# Fitting a minibinder to a Vibrio DUF2726 protein

The target is a DUF2726 domain-containing protein from Vibrio: MDTTQDNLRKALDKSPLYKRSILNKSERNVYFALKKLTNSFKGEFYIYPQINLGEIISAPDSPTGTAAYSAINSKRVDFCIADRHFNPIAVIEFQGEGHFQGDAKLRDDIKYKAATKAGIYYEPIYDSELSRLDVVLETRLKPILDIANIKNRP

We start from a 65-residue helical minibinder: ELMEQLKKFIKNIIPDSGLSEEEKKHRFYSAFRVYLRRVLGYDDDDDDDDDDDFEEFLEAFYKLL

Computed backbone of the complex, before any changes:
């Protein structure tokens, strides 16, 4: 008998578990702003919250590919926008104010590097931008969706 | 027509935010790779992210637009 599985079953027996919302209040506001934008494309794009990069980026079956995948398979982004063929187009990540404008550089960010190399747009959004989120999305994300929509037509 | 869409895209991303020039440049790089792959069909996979040649190409192209 697998004692590891028995220990897991015993742990579940000993504690209550509660459901939680997929999105908190501020994340829901972001979701609805994204939905407003994607609705203008009449069903050409889908929104996926809390997506793991390992679900949308792959690497070759090689030692270098395995190492690259290991860098991302535990990384998650707040939202992914995919086209109607379920291909990822863009990912959205919320950052503390000015995160990439100080010592941390956007070019060195693991999620940025992985998404960009895979051809997925990486959109960091700062806390100060949340009060004008519709304008930010219209300015920075809509052009990406416009470009992607050219290729979505069968 | 695609060049007009690209010029509008670049103008929207780069000139109108309080972001540093470094951050604007790398947001442009992220966006432009989407354009190259999905619209133009170019595979620009250089496996070395520290490859200065690829960054020099993007920077030169960015300055032309």
């Amino acid at each position: 008998m697998d004692t590891t599985q028995d220990n897991l079953r015993k742990a579940l027996d000993k504690s209550p578990l509660y459901k939680r919302s997929i999105l908190n209040k501020s994340e829901r506001n972001v979701y609805f702003a994204l939905k407003k934008l994607t609705n203008s494309f009449k069903g050409e794009f889908y929104i996926y919250p809390q997506i793991n990069l390992g679900e949308i980026i792959s690497a070759p079956d090689s030692p270098t590919g395995t190492a690259a995948y290991s860098a991302i398979n535990s990384k998650r982004v707040d939202f992914c926008i995919a086209d109607r063929h379920f291909n990822p187009i863009a990912v959205i990540e919320f950052q503390g104010e000015g995160h990439f404008q100080g010592d941390a550089k956007l070019r060195d960010d693991i999620k940025y590097k992985a998404a960009t190399k895979a051809g997925i747009y990486y959109e960091p959004i700062y806390d100060s931008e949340l009060s004008r989120l519709d304008v930010v999305l219209e300015t920075r994300l809509k052009p990406i969706l416009d470009i992607a929509n050219i290729k979505n037509r069968p | 027509e695609l060049m007009e869409q690209l010029k509008k895209f670049i103008k929207n991303i780069i000139p109108d935010s309080g972001l540093s020039e470094e951050e604007k440049k790398h947001r442009f790089y992220s966006a432009f790779r989407v354009y190259l792959r999905r619209v133009l069909g170019y595979d620009d996979d250089d496996d070395d992210d520290d490859d200065d040649d690829f960054e020099e190409f993007l920077e030169a192209f960015y300055k032309l637009l």

The target site offers a hydrophobic surface around Tyr121, Pro143, Ile144 and Ile147, along with polar and charged residues such as Asp83, Thr116, Glu123 and Arg140. All structures and binding outcomes here come from computer prediction rather than measurement.

Every mutation is in the binder, and each mutant is made from and compared with the running best. At first that is the starting design, which has no reliable placement on the target.

## Glutamate 23 to glutamine

What does removing a negative charge from helix 2 do? Predicted binding is weaker. Neither version docks convincingly, so contacts cannot tell us why, and we keep the start.

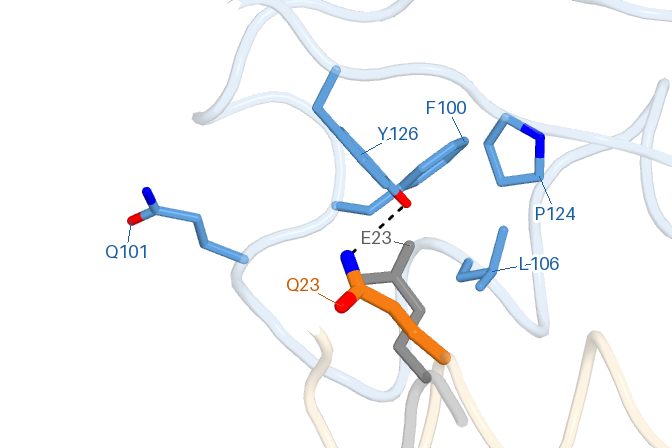
Glutamate 23 to glutamine, with the old side chain gray, the new one orange and target residues, including Phe100 and Tyr126, blue. In every panel, a dashed line is a polar contact in that particular model; the text follows the consensus of the predictions, so the two can differ.

## Leucine 19 to glutamate, glutamate 23 to aspartate, serine 30 to aspartate, tyrosine 35 to tryptophan

Suppose helix 2 and the preceding loop become more acidic, with a larger ring at 35? The mutant is predicted to bind worse and is dropped. Its placement is uncertain, and we cannot single out a culprit.

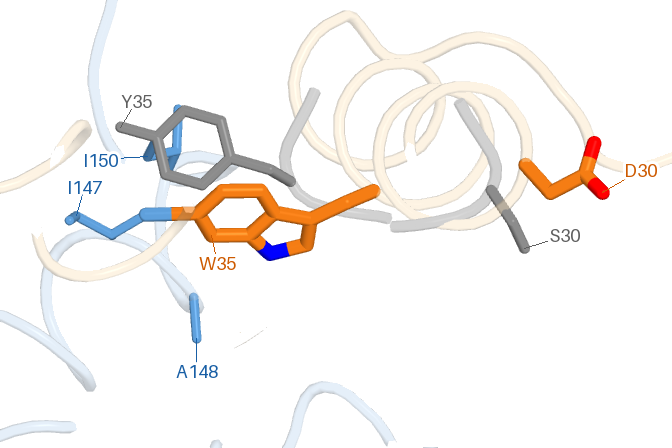
Serine 30 to aspartate and tyrosine 35 to tryptophan near target Ile147 and Ile150, with the old binder overlaid on the new pose.

## Leucine 19 to histidine, aspartate 48 to tyrosine

How about aromatic rings in the loop and helix 3? Predicted affinity decreases. There is still no dependable interface to interpret, and neither mutation stays.

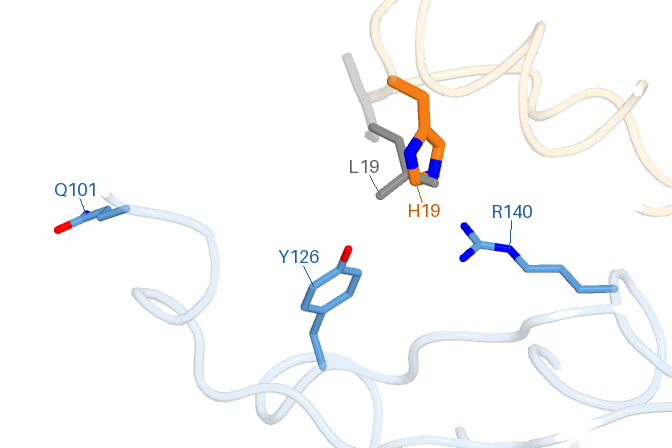
Leucine 19 to histidine, with target Gln101, Tyr126 and Arg140.

## Aspartate 44 to glycine

Does it matter if an acidic loop residue becomes a flexible glycine? Predicted binding is essentially unchanged. The pose remains unsettled, and the start remains the running best.

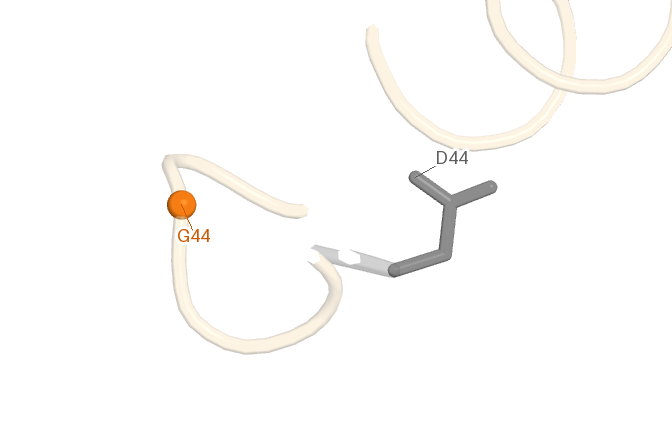
Aspartate 44 to glycine, with the old binder overlaid on the new pose and no target residue near enough to draw.

## Leucine 19 to arginine, valine 39 to alanine

What if the loop gains a positive charge while helix 2 loses some bulk? This is a predicted loss, with no trustworthy pose to explain it. We discard both mutations.

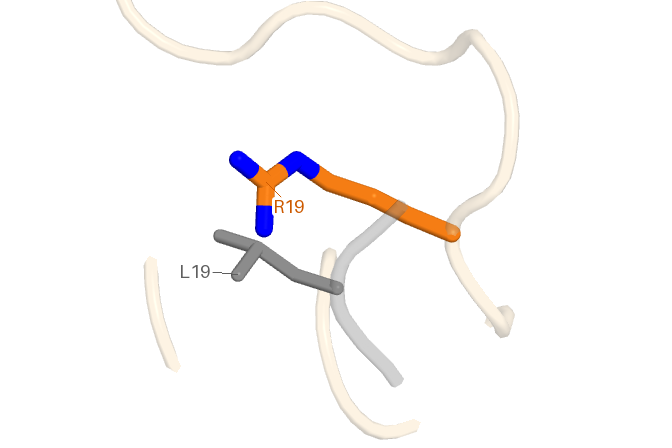
Leucine 19 to arginine, with the old binder overlaid on the new pose and no target residue within drawing range.

## Glutamate 23 to aspartate, arginine 27 to phenylalanine

How does helix 2 fare with a shorter acid and a ring in place of arginine? The pair is predicted to diminish binding and is set aside. Docking is too uncertain to suggest a cause.

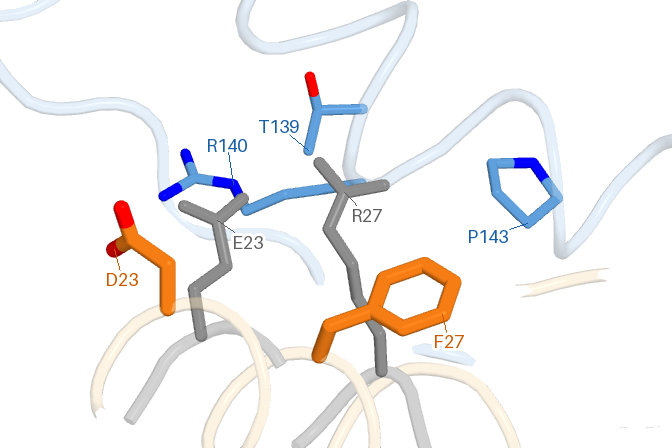
Arginine 27 to phenylalanine and glutamate 23 to aspartate near target Thr139, Arg140 and Pro143, with the old binder overlaid on the new pose.

## Tyrosine 35 to glycine

And if a side chain disappears from helix 2? Predicted binding weakens, so tyrosine stays. Glycine may destabilize the helix, but we have no reliable contacts to consult.

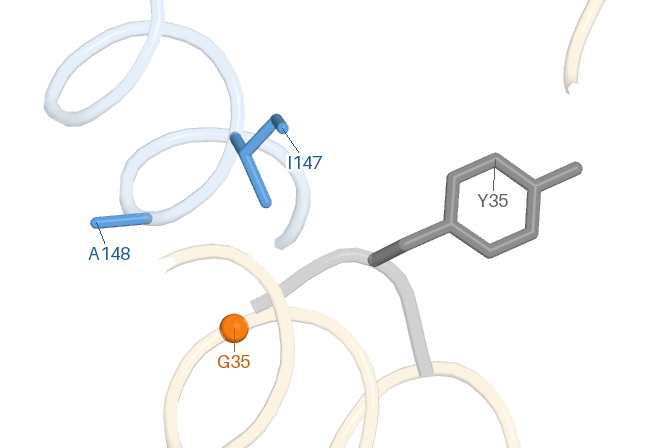
Tyrosine 35 to glycine near target Ile147 and Ala148, with the old binder overlaid on the new pose.

## Leucine 2 to alanine, glutamine 5 to serine, arginine 27 to tyrosine, arginine 38 to leucine

What comes of smaller side chains on helix 1 and less positive charge on helix 2? Predicted affinity falls. The unresolved pose offers no explanation, and we stay with the start.

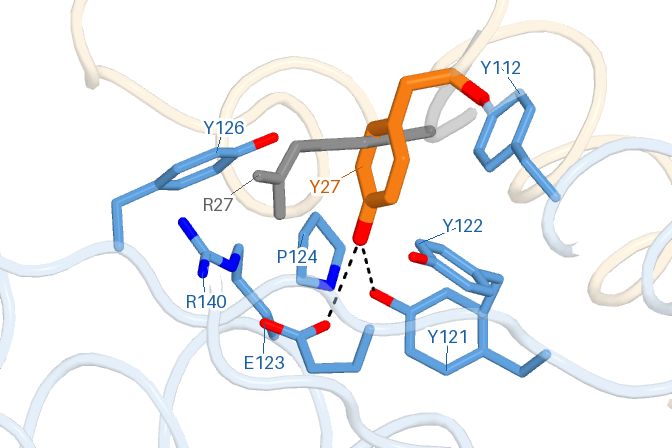
Arginine 27 to tyrosine, with target Tyr121, Glu123, Pro124 and Arg140.

## Leucine 2 to proline

What does proline do at the beginning of helix 1? It brings a large predicted gain and becomes the running best. The binder now takes a well-defined position, with Pro2 against target Ile150.

Proline disrupts the middle of a helix but often suits its first turn, so it may help organize this end. That is an inference, and the Ile150 contact alone hardly explains so large an effect.

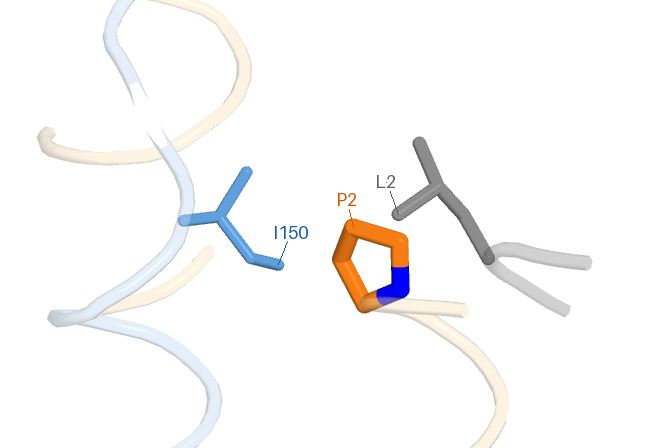
Leucine 2 to proline, with target Ile150.

## Phenylalanine 9 to leucine, serine 30 to arginine, alanine 31 to aspartate, leucine 40 to isoleucine

Suppose two small helix 2 residues become charged, alongside hydrophobic swaps in helices 1 and 2? Predicted binding is far weaker, the defined pose is lost, and we reject the mutant.

In the running best, Phe9 lies against target Tyr121, Arg140, Pro143 and Ile144. Binder Ser30 and Ala31 also meet Tyr121, and Ser30 hydrogen-bonds to target Thr116 and the Tyr122 backbone. Larger, charged residues probably fit poorly here, though the effects cannot be separated. Binder Leu40 has no consistent contact.

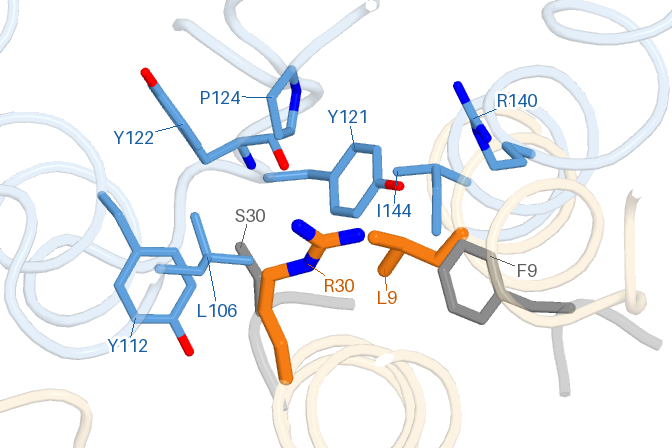
Phenylalanine 9 to leucine and serine 30 to arginine, overlaid on the earlier pose near target Tyr121, Tyr122 and Ile144.

## Histidine 26 to asparagine, tyrosine 29 to arginine

What happens when two helix 2 rings give way to an amide and a positive charge? Predicted affinity increases, and both mutations enter the running best.

Asn26 keeps histidine's packing against target Leu106, Arg107 and Tyr112 and its backbone hydrogen bond to Tyr112, then adds a side-chain bond to that tyrosine. Arg29 only grazes target Tyr112 and Thr116, whereas Tyr29 rests on Thr116. Binder Glu22 trades its salt bridge with Arg107 for hydrogen bonds to the Leu106 and Arg107 backbone. The new bonds may explain the gain, but neither mutation is tested alone.

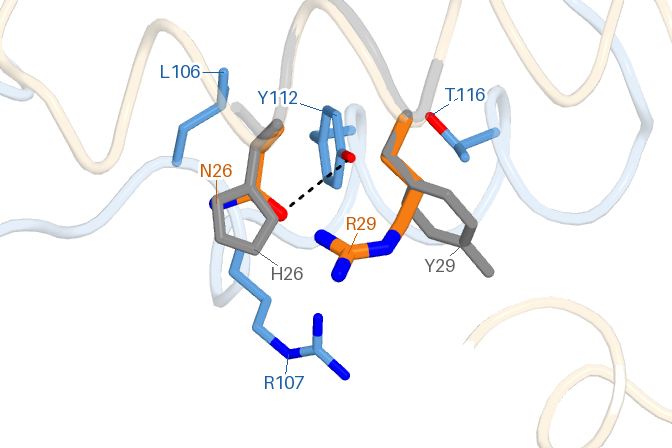
Histidine 26 to asparagine and tyrosine 29 to arginine, with target Leu106, Arg107, Tyr112 and Thr116.

## Glutamine 5 to alanine

How much does side-chain length matter at this spot on helix 1? Predicted binding is about the same, so the running best stands.

Gln5 touches target Pro143, Asp146 and Ile147, while alanine reaches only Asp146. Elsewhere, binder Asp47 meets target Lys117 and binder Val34 leaves target Ile144. Glutamine's extra packing appears dispensable.

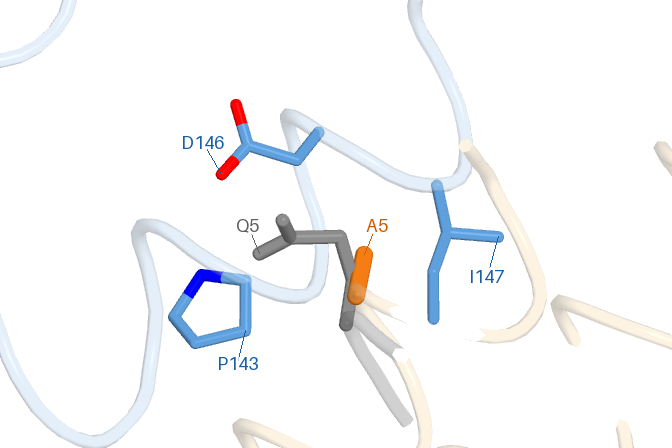
Glutamine 5 to alanine, with target Pro143, Asp146 and Ile147.

## Phenylalanine 9 to aspartate, asparagine 26 to aspartate, arginine 33 to aspartate, valine 34 to phenylalanine

What about three acids and a new ring across helices 1 and 2? The mutant is predicted to bind far worse, no longer docks reliably, and is dropped.

Aspartate plausibly suits Phe9's largely hydrophobic surroundings badly. But Asn26's bonding to target Tyr112, Arg33's bond to the target Lys117 backbone and Val34's fit against target Ile120, Tyr121 and Ile144 are also at stake.

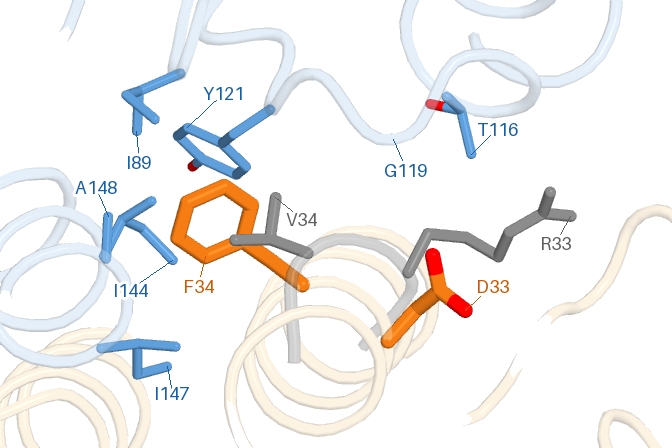
Valine 34 to phenylalanine and arginine 33 to aspartate, overlaid on the earlier pose near target Thr116, Tyr121 and Ile144.

## Glycine 18 to tryptophan, alanine 31 to arginine, arginine 33 to threonine, tyrosine 35 to leucine

What if two small residues grow while two large ones shrink? The predicted loss is large, the pose becomes uncertain, and nothing carries forward.

Beforehand, the loop's Gly18 backbone bonds to target Gln101. On helix 2, Ala31 meets target Tyr121, Arg33 meets Thr116 and Lys117, and Tyr35 just brushes Ile147. Crowding Tyr121 with arginine is one possible cause among several.

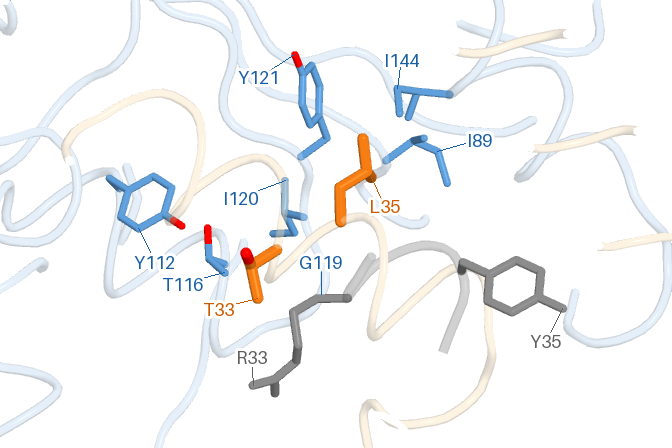
Tyrosine 35 to leucine and arginine 33 to threonine, overlaid on the earlier pose near target Thr116, Tyr121 and Ile144.

## Glutamine 5 to phenylalanine, alanine 31 to methionine, arginine 33 to histidine, arginine 38 to tryptophan

How does the target receive a more hydrophobic face on helices 1 and 2? Predicted binding is weaker, and we keep the running best.

Trp38 still touches target Ile89 and bonds to the Gly119 backbone, but loses arginine's salt bridge to Asp83 and bond to the Ala148 backbone. His33 keeps target Thr116 but releases Lys117. Met31 shifts from target Tyr121 to Ile144 and Ile147, and Phe5 exchanges target Pro143 for Ile150, which binder Pro2 no longer touches. The new packing may not repay the lost polar contacts.

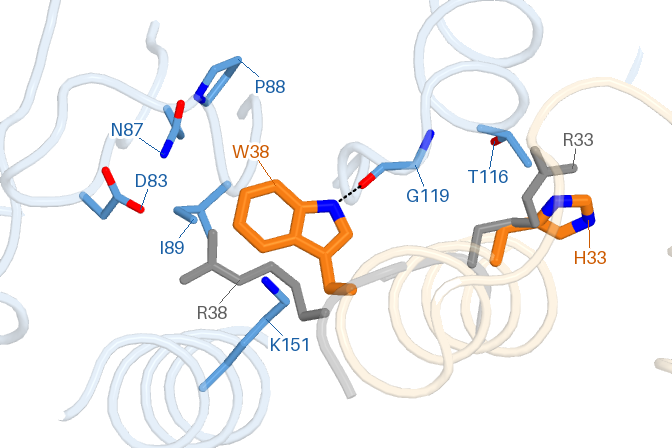
Arginine 38 to tryptophan and arginine 33 to histidine, with target Asp83, Ile89, Thr116 and Gly119.

## Asparagine 12 to threonine, glutamate 23 to leucine

What do a branched alcohol on helix 1 and a nonpolar residue on helix 2 bring? Predicted affinity drops sharply, reliable docking disappears, and we discard the pair.

Binder Asn12 normally hydrogen-bonds to the target Thr139 backbone, while Glu23 touches target Phe100 and bonds to Tyr126. Threonine may not reach as asparagine does, but either mutation could be responsible.

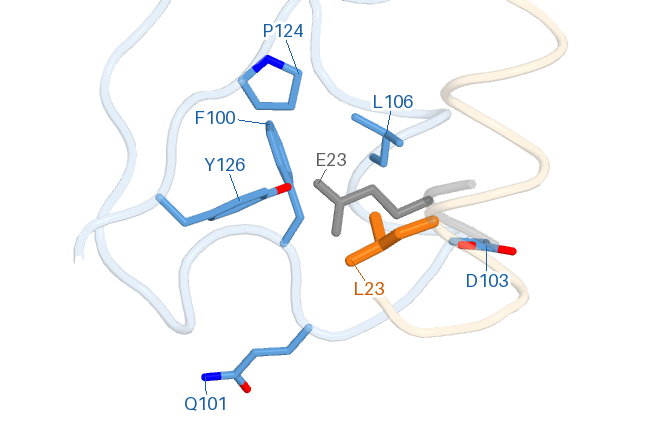
Glutamate 23 to leucine, with target Phe100, Leu106 and Tyr126.

## Phenylalanine 9 to methionine, asparagine 12 to methionine

How do two flexible methionines serve on helix 1? They are predicted to diminish binding greatly, leave no convincing pose, and are not kept.

Methionine offers neither Phe9's flat ring against target Tyr121 nor Asn12's amide for the target Thr139 backbone. One or both features probably matter.

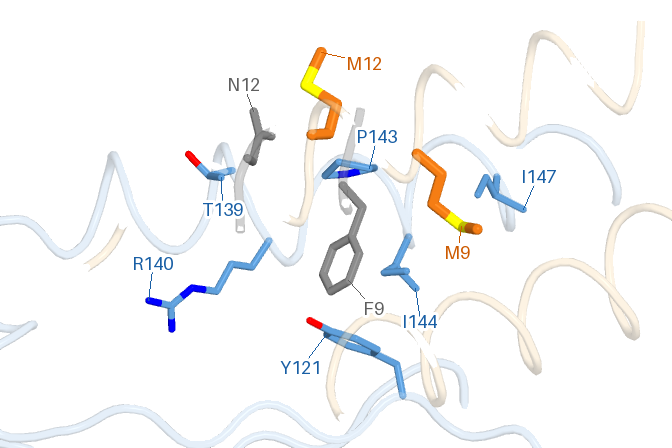
Phenylalanine 9 to methionine and asparagine 12 to methionine, with target Tyr121, Thr139, Arg140 and Pro143.

## Arginine 33 to glutamine, valine 39 to histidine

Suppose helix 2 loses a charge and gains a polar ring? Predicted binding is much weaker and the placement doubtful, so the running best holds.

The mutations put at risk both Arg33's bond to the target Lys117 backbone and Val39's hydrophobic contact with target Ile150. We cannot tell which matters more.

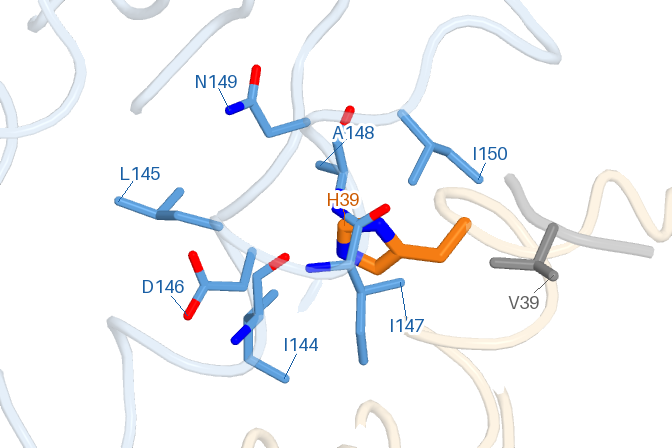
Valine 39 to histidine, overlaid on the earlier pose near target Ile147, Ala148 and Ile150.

## Glutamate 1 to serine, glutamine 5 to alanine, glutamate 23 to glutamine, aspartate 44 to glycine

What follows from removing three negative charges and shortening a helix 1 side chain? The mutant is predicted to bind better, and all four mutations are kept.

Loop positions 1 and 44 make no lasting target contact before or after. Ala5 retains target Asp146 and Ile147 but loses Pro143. Gln23 only skims target Phe100 and Tyr126, without glutamate's hydrogen bond. Binder Arg37 gains contact with target Gly119, while binder Gly18 and Glu22 lose hydrogen bonds.

These contacts do not explain the gain, though reducing the charge of a very acidic binder might contribute. Notice that, singly and in earlier comparisons, the mutations at 5 and 44 are neutral and the one at 23 is a predicted loss. Ser1 is never tested alone, so it, the combination or the changed background could be responsible.

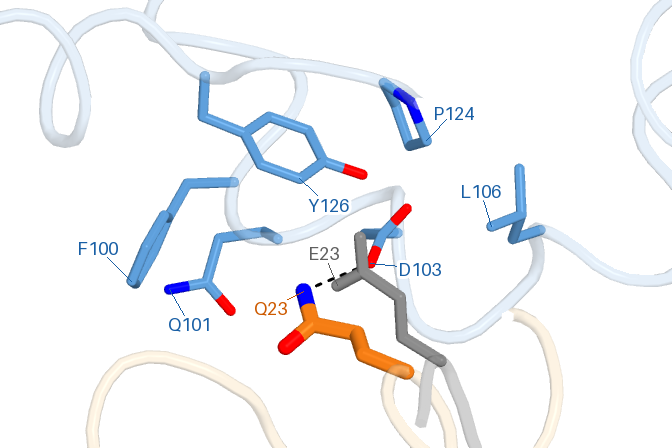
Glutamate 23 to glutamine, with target Phe100, Gln101 and Tyr126.

## What does this target want?

That last mutant is the best overall, with far stronger predicted binding than the start and a confidently modelled interface. It carries Ser1, Pro2, Ala5, Gln23, Asn26, Arg29 and Gly44: SPMEALKKFIKNIIPDSGLSEEQKKNRFRSAFRVYLRRVLGYDGDDDDDDDDDFEEFLEAFYKLL

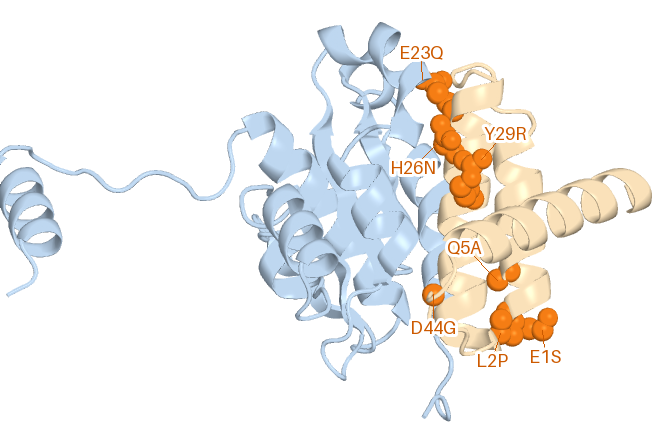
The final complex, with the target pale blue, the binder pale orange and side chains that differ from the start as orange spheres.

On helix 1, the predictions favor proline at 2, the only mutation to help on its own, perhaps through backbone shape. They favor a hydrophobic face too, with Ala5 and Leu6 against target Ile147 and aromatic Phe9 against target Tyr121, Pro143 and Ile144. Further along, Asn12 bonds to the target Thr139 backbone, and the loop's Asp16 forms salt bridges with target Arg132 and Arg140.

On helix 2, they favor compact Ser30, Ala31 and Val34 around target Tyr121, with Asn26 beside target Tyr112. Arginines flank this patch: Arg27 pairs with target Glu123, Arg33 rests on Thr116, Arg37 bonds to the Lys117 backbone, and Arg38 pairs with Asp83.

The predictions argue against bulk or charge at binder positions 30 and 31, replacing Phe9 or Asn12, and giving up Arg33 or Arg38. Those warnings come from combined mutations, so they are firmer for the pattern than for any single position.